A binder for this site has to satisfy two kinds of chemistry at once. The target, a group-specific protein from Bacillales, presents a helical surface where aromatic and aliphatic side chains lie beside histidines, lysines and acids. The greasy parts need covering, while any polar group covered along with them needs a partner to replace the water it loses.

Target sequence: MNFEKIVNRVTEVIYEREPFLLERFGEQGKEKCREDNHHHMKHLETAYELNQSAFFTDYAVWLAGILNKHGMKTQHLIDNFEIIQAVLADDTDTAEKTEKFNLYLAESIAVLKGEPVKGGV

Starting nanobody (VHH): QLQLVESGGGLVQAGGSLRLSCTASGRTGSMGWFRQGPGKEREFVASISWEGDDTYYADSVKGRFTISRDNAKNTLYLQMNSLKSEDTAVYYCAKSIYDFSASLYYLEDAYDVWGKGTRVTVSS

Predicted complex (target, then binder):
Amino acid sequence: MNFEKIVNRVTEVIYEREPFLLERFGEQGKEKCREDNHHHMKHLETAYELNQSAFFTDYAVWLAGILNKHGMKTQHLIDNFEIIQAVLADDTDTAEKTEKFNLYLAESIAVLKGEPVKGGV
Amino acid sequence: QLQLVESGGGLVQAGGSLRLSCTASGRTGSMGWFRQGPGKEREFVASISWEGDDTYYADSVKGRFTISRDNAKNTLYLQMNSLKSEDTAVYYCAKSIYDFSASLYYLEDAYDVWGKGTRVTVSS
């Protein structure tokens, strides 16, 4: 799995959906977005290495809490995670790892929305 | 992860150097340094990710300060060179159990555990 390729593509998709971001925040803002998504991928990898989806869902809840305190909506994080899922679906270098990452993302999105998480509860 | 213990503060002449250390206990992700100067609000100084591959610095210290960590010792360092009188402050170590995104490293709320601080005084 090539994290740089995935993160670059995720960042491009985010900016394709909201073109005004580049105009308003420039390349520096796009670089911060890329770095943020790199950290999402690293936490997905840690959850995979631990074989514990709770590591990533706890990370997502922690992150949403901080973002909310600083005026950012949880939906922005959900949207970002959904874009990662879409990019991973197009990149199948490691099918098992990709399936696990997508599962961790799906569980985290459900938790952030306040929905029951199937399986692990 | 109950406590962080800073050390290495003291009195130093302008242009001099100091090395701060911070020993953590418990699970540790990103760590950082903040400082509070006389009559000022606490401000971000530097942070480093768990792997050490992402480092961030306040503009006022770039090129003069270097953050590093030794995960085997669970210890964070701040090498402070070319010290100026405006660097006089209480320096606080802080940590999270998660690694930070680029959007969070300067936010105090992202850090779960804080040290009591170590005083640095830069005399002219």
């Amino acid at each position: 799995m090539n994290f740089e390729k995935i993160v670059n593509r995720v960042t491009e998709v985010i900016y394709e959906r909201e073109p005004f971001l580049l105009e308003r925040f420039g390349e520096q803002g796009k670089e911060k977005c890329r770095e943020d998504n790199h950290h999402h991928m690293k936490h997905l990898e840690t959850a995979y290495e631990l074989n514990q989806s709770a590591f990533f869902t706890d990370y997502a809840v922690w992150l949403a809490g901080i973002l909310n305190k600083h005026g950012m909506k949880t939906q922005h994080l959900i949207d970002n995670f959904e874009i990662i899922q879409a990019v991973l679906a197009d990149d199948t270098d490691t099918a098992e790892k990709t399936e696990k990452f997508n599962l961790y993302l799906a569980e985290s999105i459900a938790v952030l929305k306040g929905e029951p998480v199937k399986g692990g509860v | 992860q109950l406590q962080l213990v800073e050390s290495g503060g003291g009195l130093v002449q302008a242009g001099g150097s100091l090395r701060l250390s911070c020993t953590a206990s418990g699970r540790t992700g990103s760590m950082g340094w903040f400082r509070q100067g006389p009559g000022k609000e606490r401000e971000f100084v530097a942070s480093i990710s768990w792997e050490g591959d992402d480092t961030y610095y306040a503009d006022s210290v770039k090129g003069r300060f270097t953050i590093s960590r030794d995960n085997a010792k669970n210890t964070l360092y701040l090498q402070m060179n070319s010290l100026k009188s405006e660097d006089t402050a209480v320096y606080y170590c802080a940590k999270s159990i998660y690694d930070f995104s680029a959007s969070l490293y300067y936010l105090e709320d992202a850090y779960d555990v804080w040290g009591k601080g170590t005083r640095v005084t830069v005399s002219s």

Every structure and binding effect described here is a computational prediction, and none is an experimental observation. Numbering runs sequentially along each chain and follows no antibody scheme. Residues belong to the binder unless marked as the target's.

## Round 1: Asp54Thr and Leu107Ser

Asp54Thr in the CDR2 loop, paired with Leu107Ser in CDR3, underperforms the starting design in silico. Originally, Asp54 hydrogen-bonds to target His39 and Leu107 rests against target His70. The variant cannot be placed reliably on the target, so its contacts are unknown. Weakening two separate footholds may be responsible, but their effects cannot be told apart.

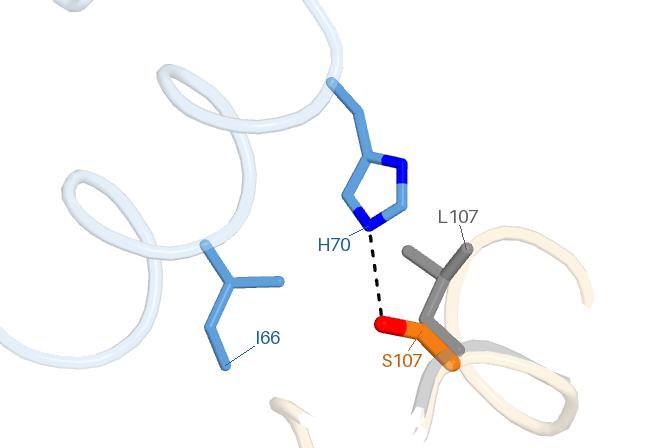
Leu107Ser near target Ile66 and His70, with the old side chain gray, the new one orange and target residues blue, as in all close-ups. In every panel, a dashed line is a polar contact in that particular model; a bond that most other predictions lack is treated as absent in the text.

## Round 2: Asp112Asn

Asp112Asn, late in CDR3, performs on a par with the start and is not kept. The aspartate only grazes target Trp62, and the neutral asparagine has no lasting contact. The salt bridge between Asp99 and target Lys42 also disappears, which suggests that this pairing contributes little.

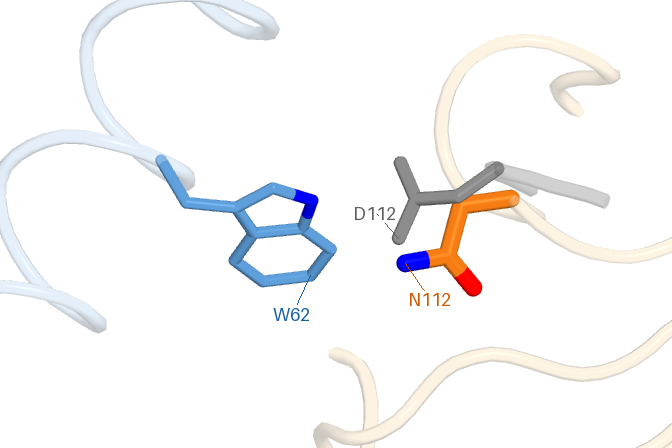
Asp112Asn beside target Trp62.

## Round 3: Ser49Met

With Ser49Met in CDR2, the nanobody underperforms in silico, so the start remains the best design so far. Ser49 has no persistent contact with the target, and the variant yields no trustworthy binding arrangement, leaving contacts unable to explain the loss. A long methionine may disturb a loop shaped around a small polar residue.

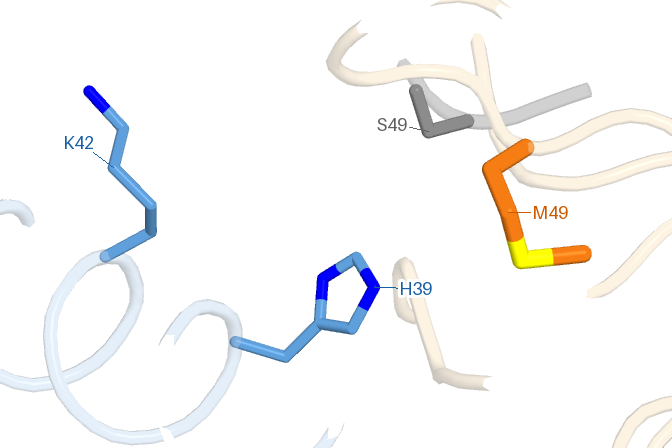
Ser49Met with target His39 and Lys42.

## Round 4: Tyr98Phe

Tyr98Phe removes a hydroxyl in CDR3 and makes no appreciable computed difference. Both rings sit against target His43, Phe55, Tyr59 and Trp62, and phenylalanine also meets target Asp58. The ring therefore seems to do the useful work in this largely aromatic patch. Tyrosine stays.

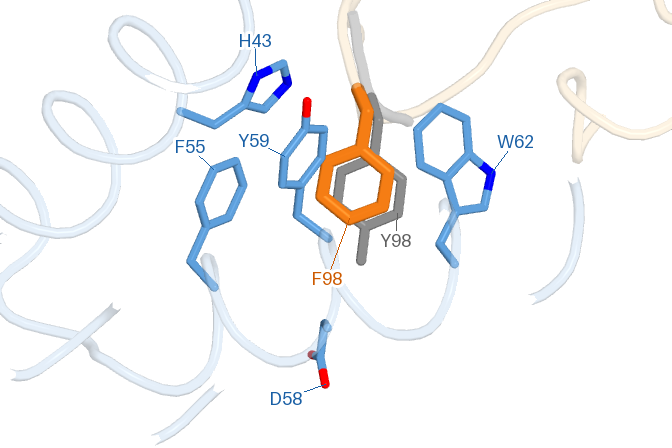
Tyr98Phe among target His43, Phe55, Asp58, Tyr59 and Trp62.

## Round 5: Leu104Met

Leu104Met, in the middle of CDR3, comes out level with the start and is set aside. Leucine lies against target Trp62 and Leu63, and the flexible methionine reaches target Ile66 as well, while Asp99 again loses its salt bridge to target Lys42. Touching more residues does not necessarily improve predicted binding.

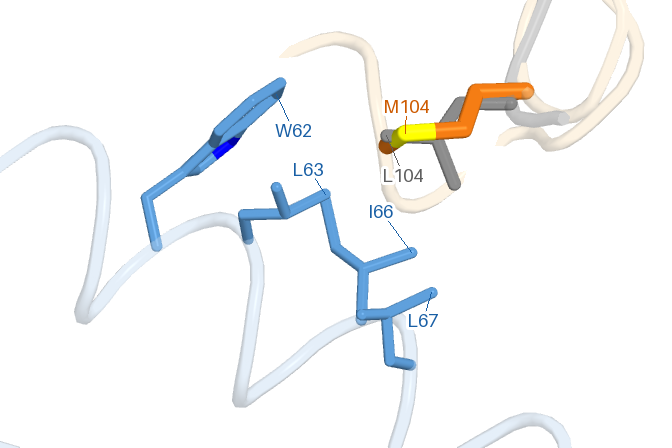
Leu104Met with target Trp62, Leu63, Ile66 and Leu67.

## Round 6: Ile97Pro and Ser101Gly

Together, the CDR3 mutations Ile97Pro and Ser101Gly outperform the start in silico, and both are carried forward. Ile97 has no stable target contact, whereas Pro97 settles against target Trp62. Ser101 touches and hydrogen-bonds to target Asp36, but Gly101 merely brushes target Asp36 and His39.

The design thus improves despite giving up a hydrogen bond. Proline restricts the backbone and glycine permits unusual turns, so the pair may help the loop fit the helices. Neither mutation is tested alone, and neither can claim the gain.

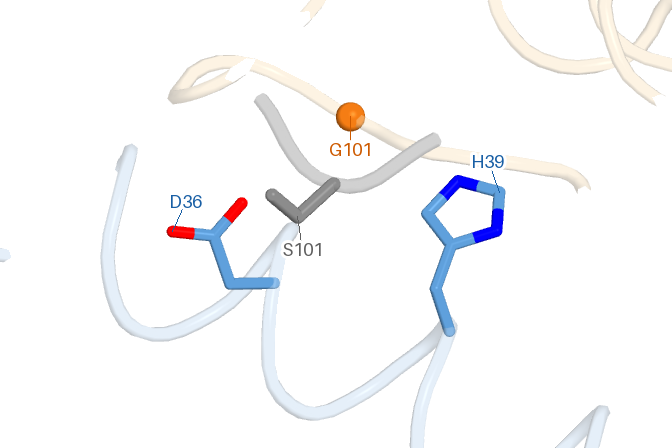
Ser101Gly near target Asp36 and His39.

## Round 7: Tyr98Thr

Tyr98Thr underperforms the best design so far in silico and is dropped. Tyrosine spans target His43, Phe55, Tyr59 and Trp62, and here also hydrogen-bonds to the backbone of target Tyr59. Threonine hydrogen-bonds to target His43 but retains packing only with target Trp62. The Asp99 salt bridge goes too, although earlier variants tolerate that. Since phenylalanine is acceptable here, the likeliest cause is the missing ring, whose broad surface threonine cannot replace.

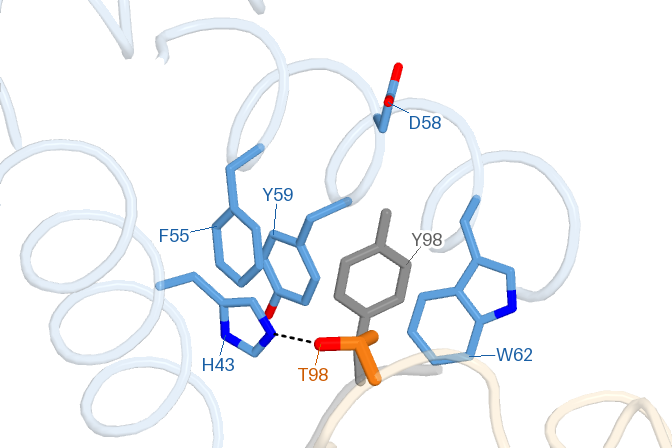
Tyr98Thr among target His43, Phe55, Asp58, Tyr59 and Trp62.

## Round 8: Leu104Ile

Leu104Ile gives a variant that outperforms in silico and becomes the best design so far. In this background both isomers contact target Trp62, Leu63 and Ile66, so their partners do not explain the gain.

Elsewhere, Asp53 gains a hydrogen bond to target His38, Tyr56 meets target Glu35, and Asp54 comes close to the like charge of that glutamate. Tyr98 loses its bond to the backbone of target Tyr59, and Phe100 its packing with target Trp62. Branching nearer the backbone may shift how the nanobody sits, drawing CDR2 closer.

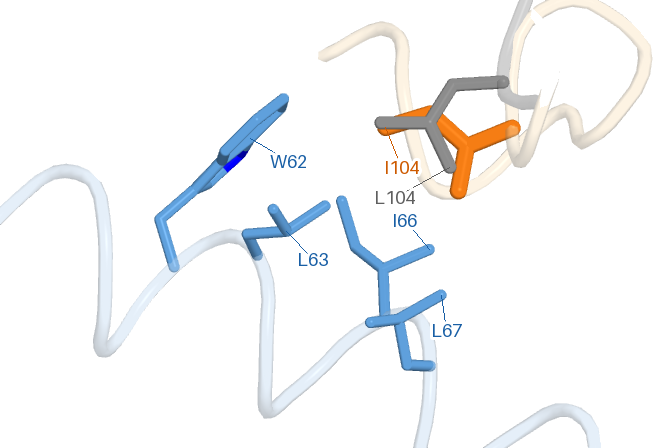
Leu104Ile with target Trp62, Leu63, Ile66 and Leu67.

## Round 9: Asp54Ser

In CDR2, Asp54Ser outperforms the best design so far in silico and is retained. Aspartate hydrogen-bonds to target His39 but holds a negative charge near target Glu35. Serine keeps the bond without the charge, so relief of repulsion is a plausible explanation. Threonine in round 1 is also neutral, but it is bulkier and comes with a second mutation, in a design that lacks this close approach of charges.

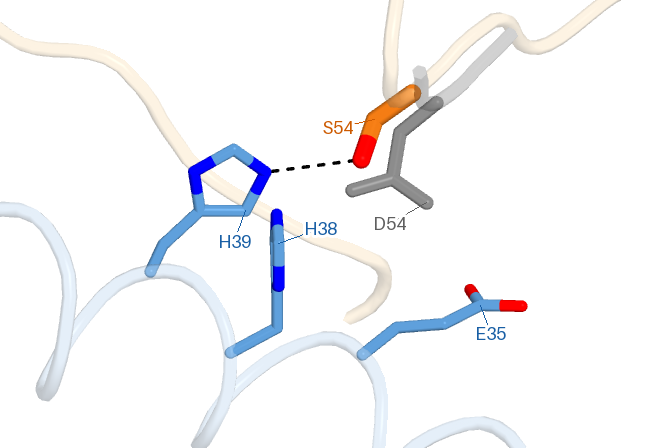
Asp54Ser near target Glu35, His38 and His39.

## Round 10: Ala102Gln and Asp109Lys

Combining Ala102Gln and Asp109Lys in CDR3 makes the design underperform by a wide margin in silico, and neither is kept. Gln102 preserves alanine's contact with target Lys32 and its backbone bond to target Asp36, adding packing and a hydrogen bond with target Glu35. Lys109 still touches target Lys69, but forfeits aspartate's salt bridge to it and the hydrogen bond to target His70.

Asp53 also loses its salt bridge to target Lys42, Tyr56 leaves target Glu35, and Ile104 leaves target Leu63. Placing lysine beside lysine is the natural suspect, though the glutamine may share the blame.

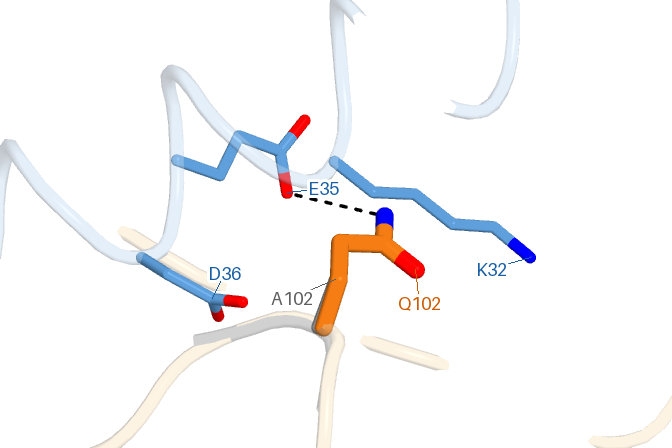
Ala102Gln with target Lys32, Glu35 and Asp36.

## Round 11: Asp99Thr

The CDR3 variant Asp99Thr underperforms in silico, so aspartate remains. Asp99 lies against target His39, while threonine only skims target His39, His43 and Tyr59. The salt bridge from Asp53 to target Lys42 and the contact of Pro97 with target Trp62 both vanish. Aspartate may help seat both loops, even though its own salt bridge appears dispensable.

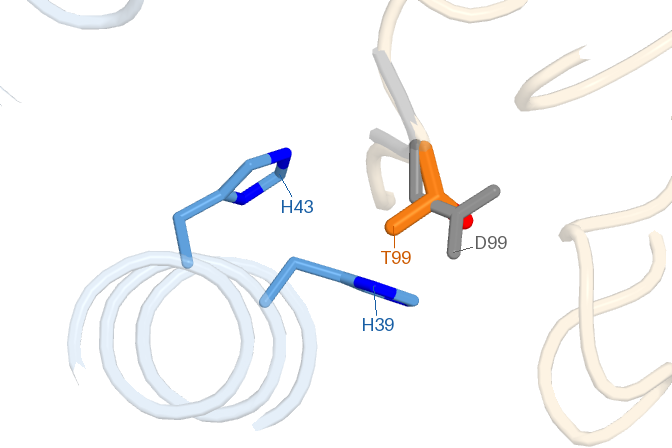
Asp99Thr beside target His39 and His43.

## Round 12: Leu107Val and Ala110Trp

Leu107Val with Ala110Trp, both in CDR3, underperforms severely in silico, and the pair is discarded. Valine maintains leucine's contact with target His70. Alanine scarcely reaches target Trp62 and Ile66, whereas tryptophan covers both, along with target Leu63.

Tyr98, Asp99 and Asp112 gain contacts too, but Ile104 loses target Trp62 and Leu63, and Asp109 no longer rests on target Lys69. The large indole may displace a side chain that already fits the patch, although an effect of the valine cannot be excluded.

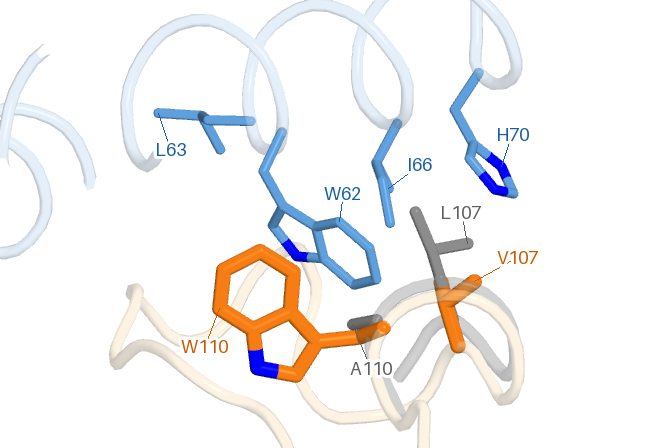
Ala110Trp and Leu107Val with target Trp62, Leu63, Ile66 and His70.

## Round 13: Ser103Lys

Computed performance is essentially unchanged by Ser103Lys in CDR3, and serine stays. Serine hydrogen-bonds to target Asp36 through both backbone and side chain. Lysine keeps the backbone bond and lays its long chain against target Asp36, Leu67 and Met72, perhaps making up for the lost hydroxyl.

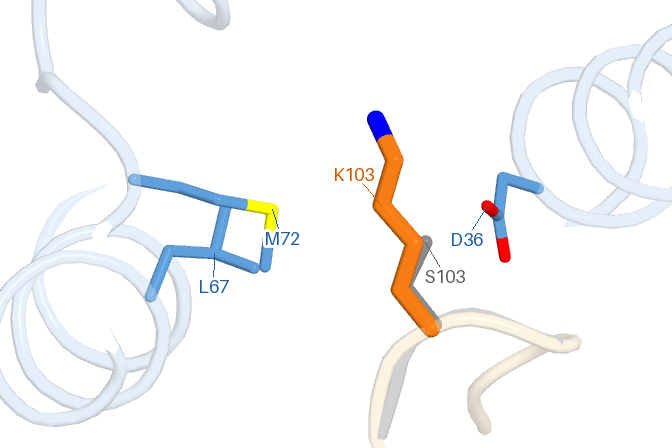
Ser103Lys with target Asp36, Leu67 and Met72.

## Round 14: Phe100Ser and Ser103Gly

Phe100Ser and Ser103Gly shrink two CDR3 residues, and the result greatly underperforms in silico. In the best design so far, Phe100 makes a backbone hydrogen bond to target His39 and is again modelled against target Trp62. Ser100 only grazes them, and Gly103 loses both of serine's bonds to target Asp36.

Ser54 and Asp99 also lose their hold on target His39, and Asp53 its salt bridge to target Lys42. New hydrogen bonds from Tyr56 and Asp99 evidently do not compensate. Either mutation could loosen the loop, and both are rejected.

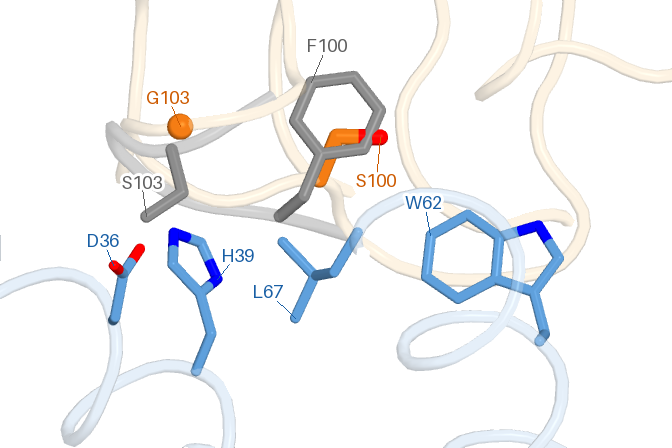
Phe100Ser and Ser103Gly with target Asp36, His39, Trp62 and Leu67.

## Round 15: Phe100Ile and Ala102Thr

The variant carrying Phe100Ile and Ala102Thr underperforms in silico and is not adopted. Ile100 makes only glancing contact with target His39 and Trp62. Thr102 keeps alanine's interactions, adds packing with target Glu35 and Asp36, and gains a hydrogen bond to the latter.

Meanwhile, Ser103 loses its backbone bond to target Asp36, Asp53 loses its bond to target His38, and Asp99 trades contact with target His39 for a backbone bond to target His43. Both variants lacking Phe100 fare poorly, hinting that its ring matters, but neither isolates it.

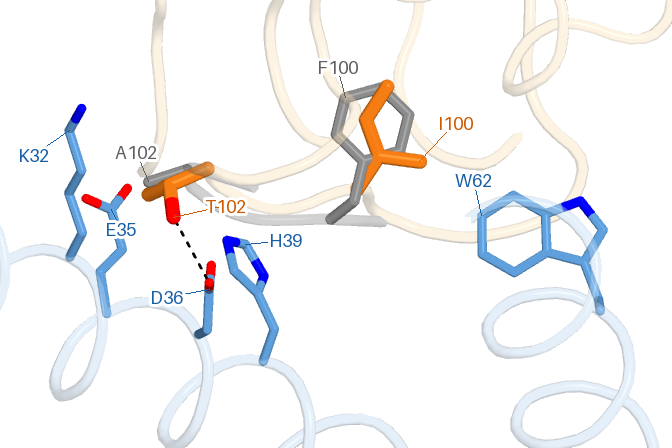
Ala102Thr and Phe100Ile with target Lys32, Glu35, Asp36, His39 and Trp62.

## Round 16: Ile104Val

Ile104Val roughly matches the best design so far in silico, so isoleucine is kept. The shorter valine holds target Leu63 and Ile66 but no longer reaches target Trp62. Both residues branch at the beta carbon, which suggests that shape matters more here than reach.

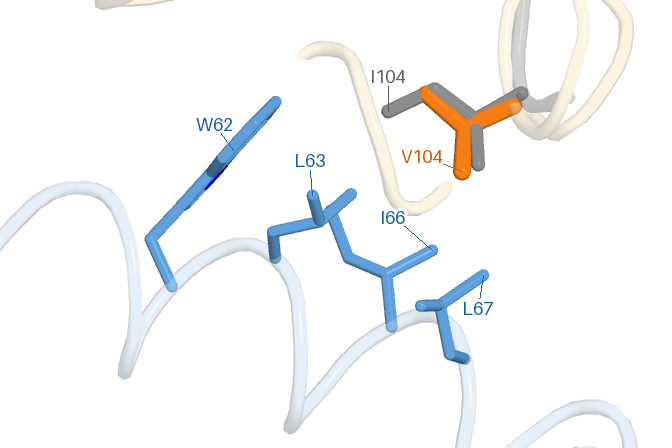
Ile104Val with target Trp62, Leu63, Ile66 and Leu67.

## The resulting design

The best design overall comes from round 9. It carries Asp54Ser, Ile97Pro, Ser101Gly and Leu104Ile, far outperforms the start in silico, and has a confidently predicted interface.

Final sequence: QLQLVESGGGLVQAGGSLRLSCTASGRTGSMGWFRQGPGKEREFVASISWEGDSTYYADSVKGRFTISRDNAKNTLYLQMNSLKSEDTAVYYCAKSPYDFGASIYYLEDAYDVWGKGTRVTVSS

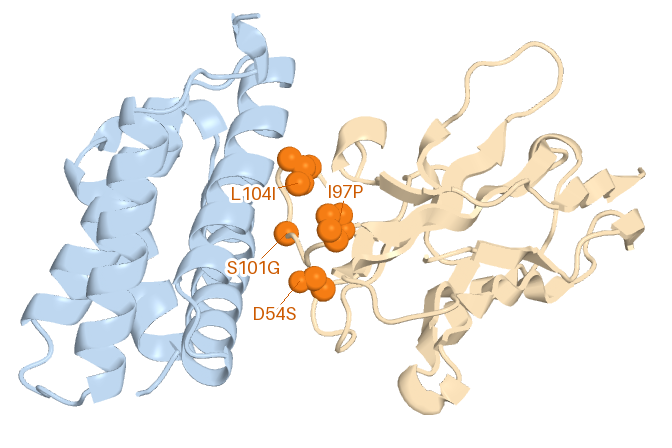
The whole final complex, with the target pale blue, the binder pale orange and side chains that differ from the start as orange spheres.

## What the target wants

The predictions favor a hydrophobic core around target Trp62, supplied by Pro97, Tyr98, Phe100 and Ile104. Position 98 does best with an aromatic ring, and position 100 probably does too. At 104, isoleucine is preferred to leucine, and valine serves about as well. Pro97 and Gly101 are supported only as a pair.

Around that core, the predictions favor matched polar partners: neutral Ser54 bonding to target His39 near target Glu35, Asp99 against the same histidine, Glu51 and Asp53 paired with target Lys42, and Asp109 facing target Lys69 and His70. Leu107 also rests on target His70, while the backbones of Ala102 and Ser103 hold target Asp36.

They argue against a small side chain at 98, methionine at 49, threonine at 99 and an acid close to target Glu35. Less certainly, because the mutations come in pairs, they disfavor a positive charge at 109 and a bulky residue at 110. Added contacts appear to be of little use when they unseat those already in place.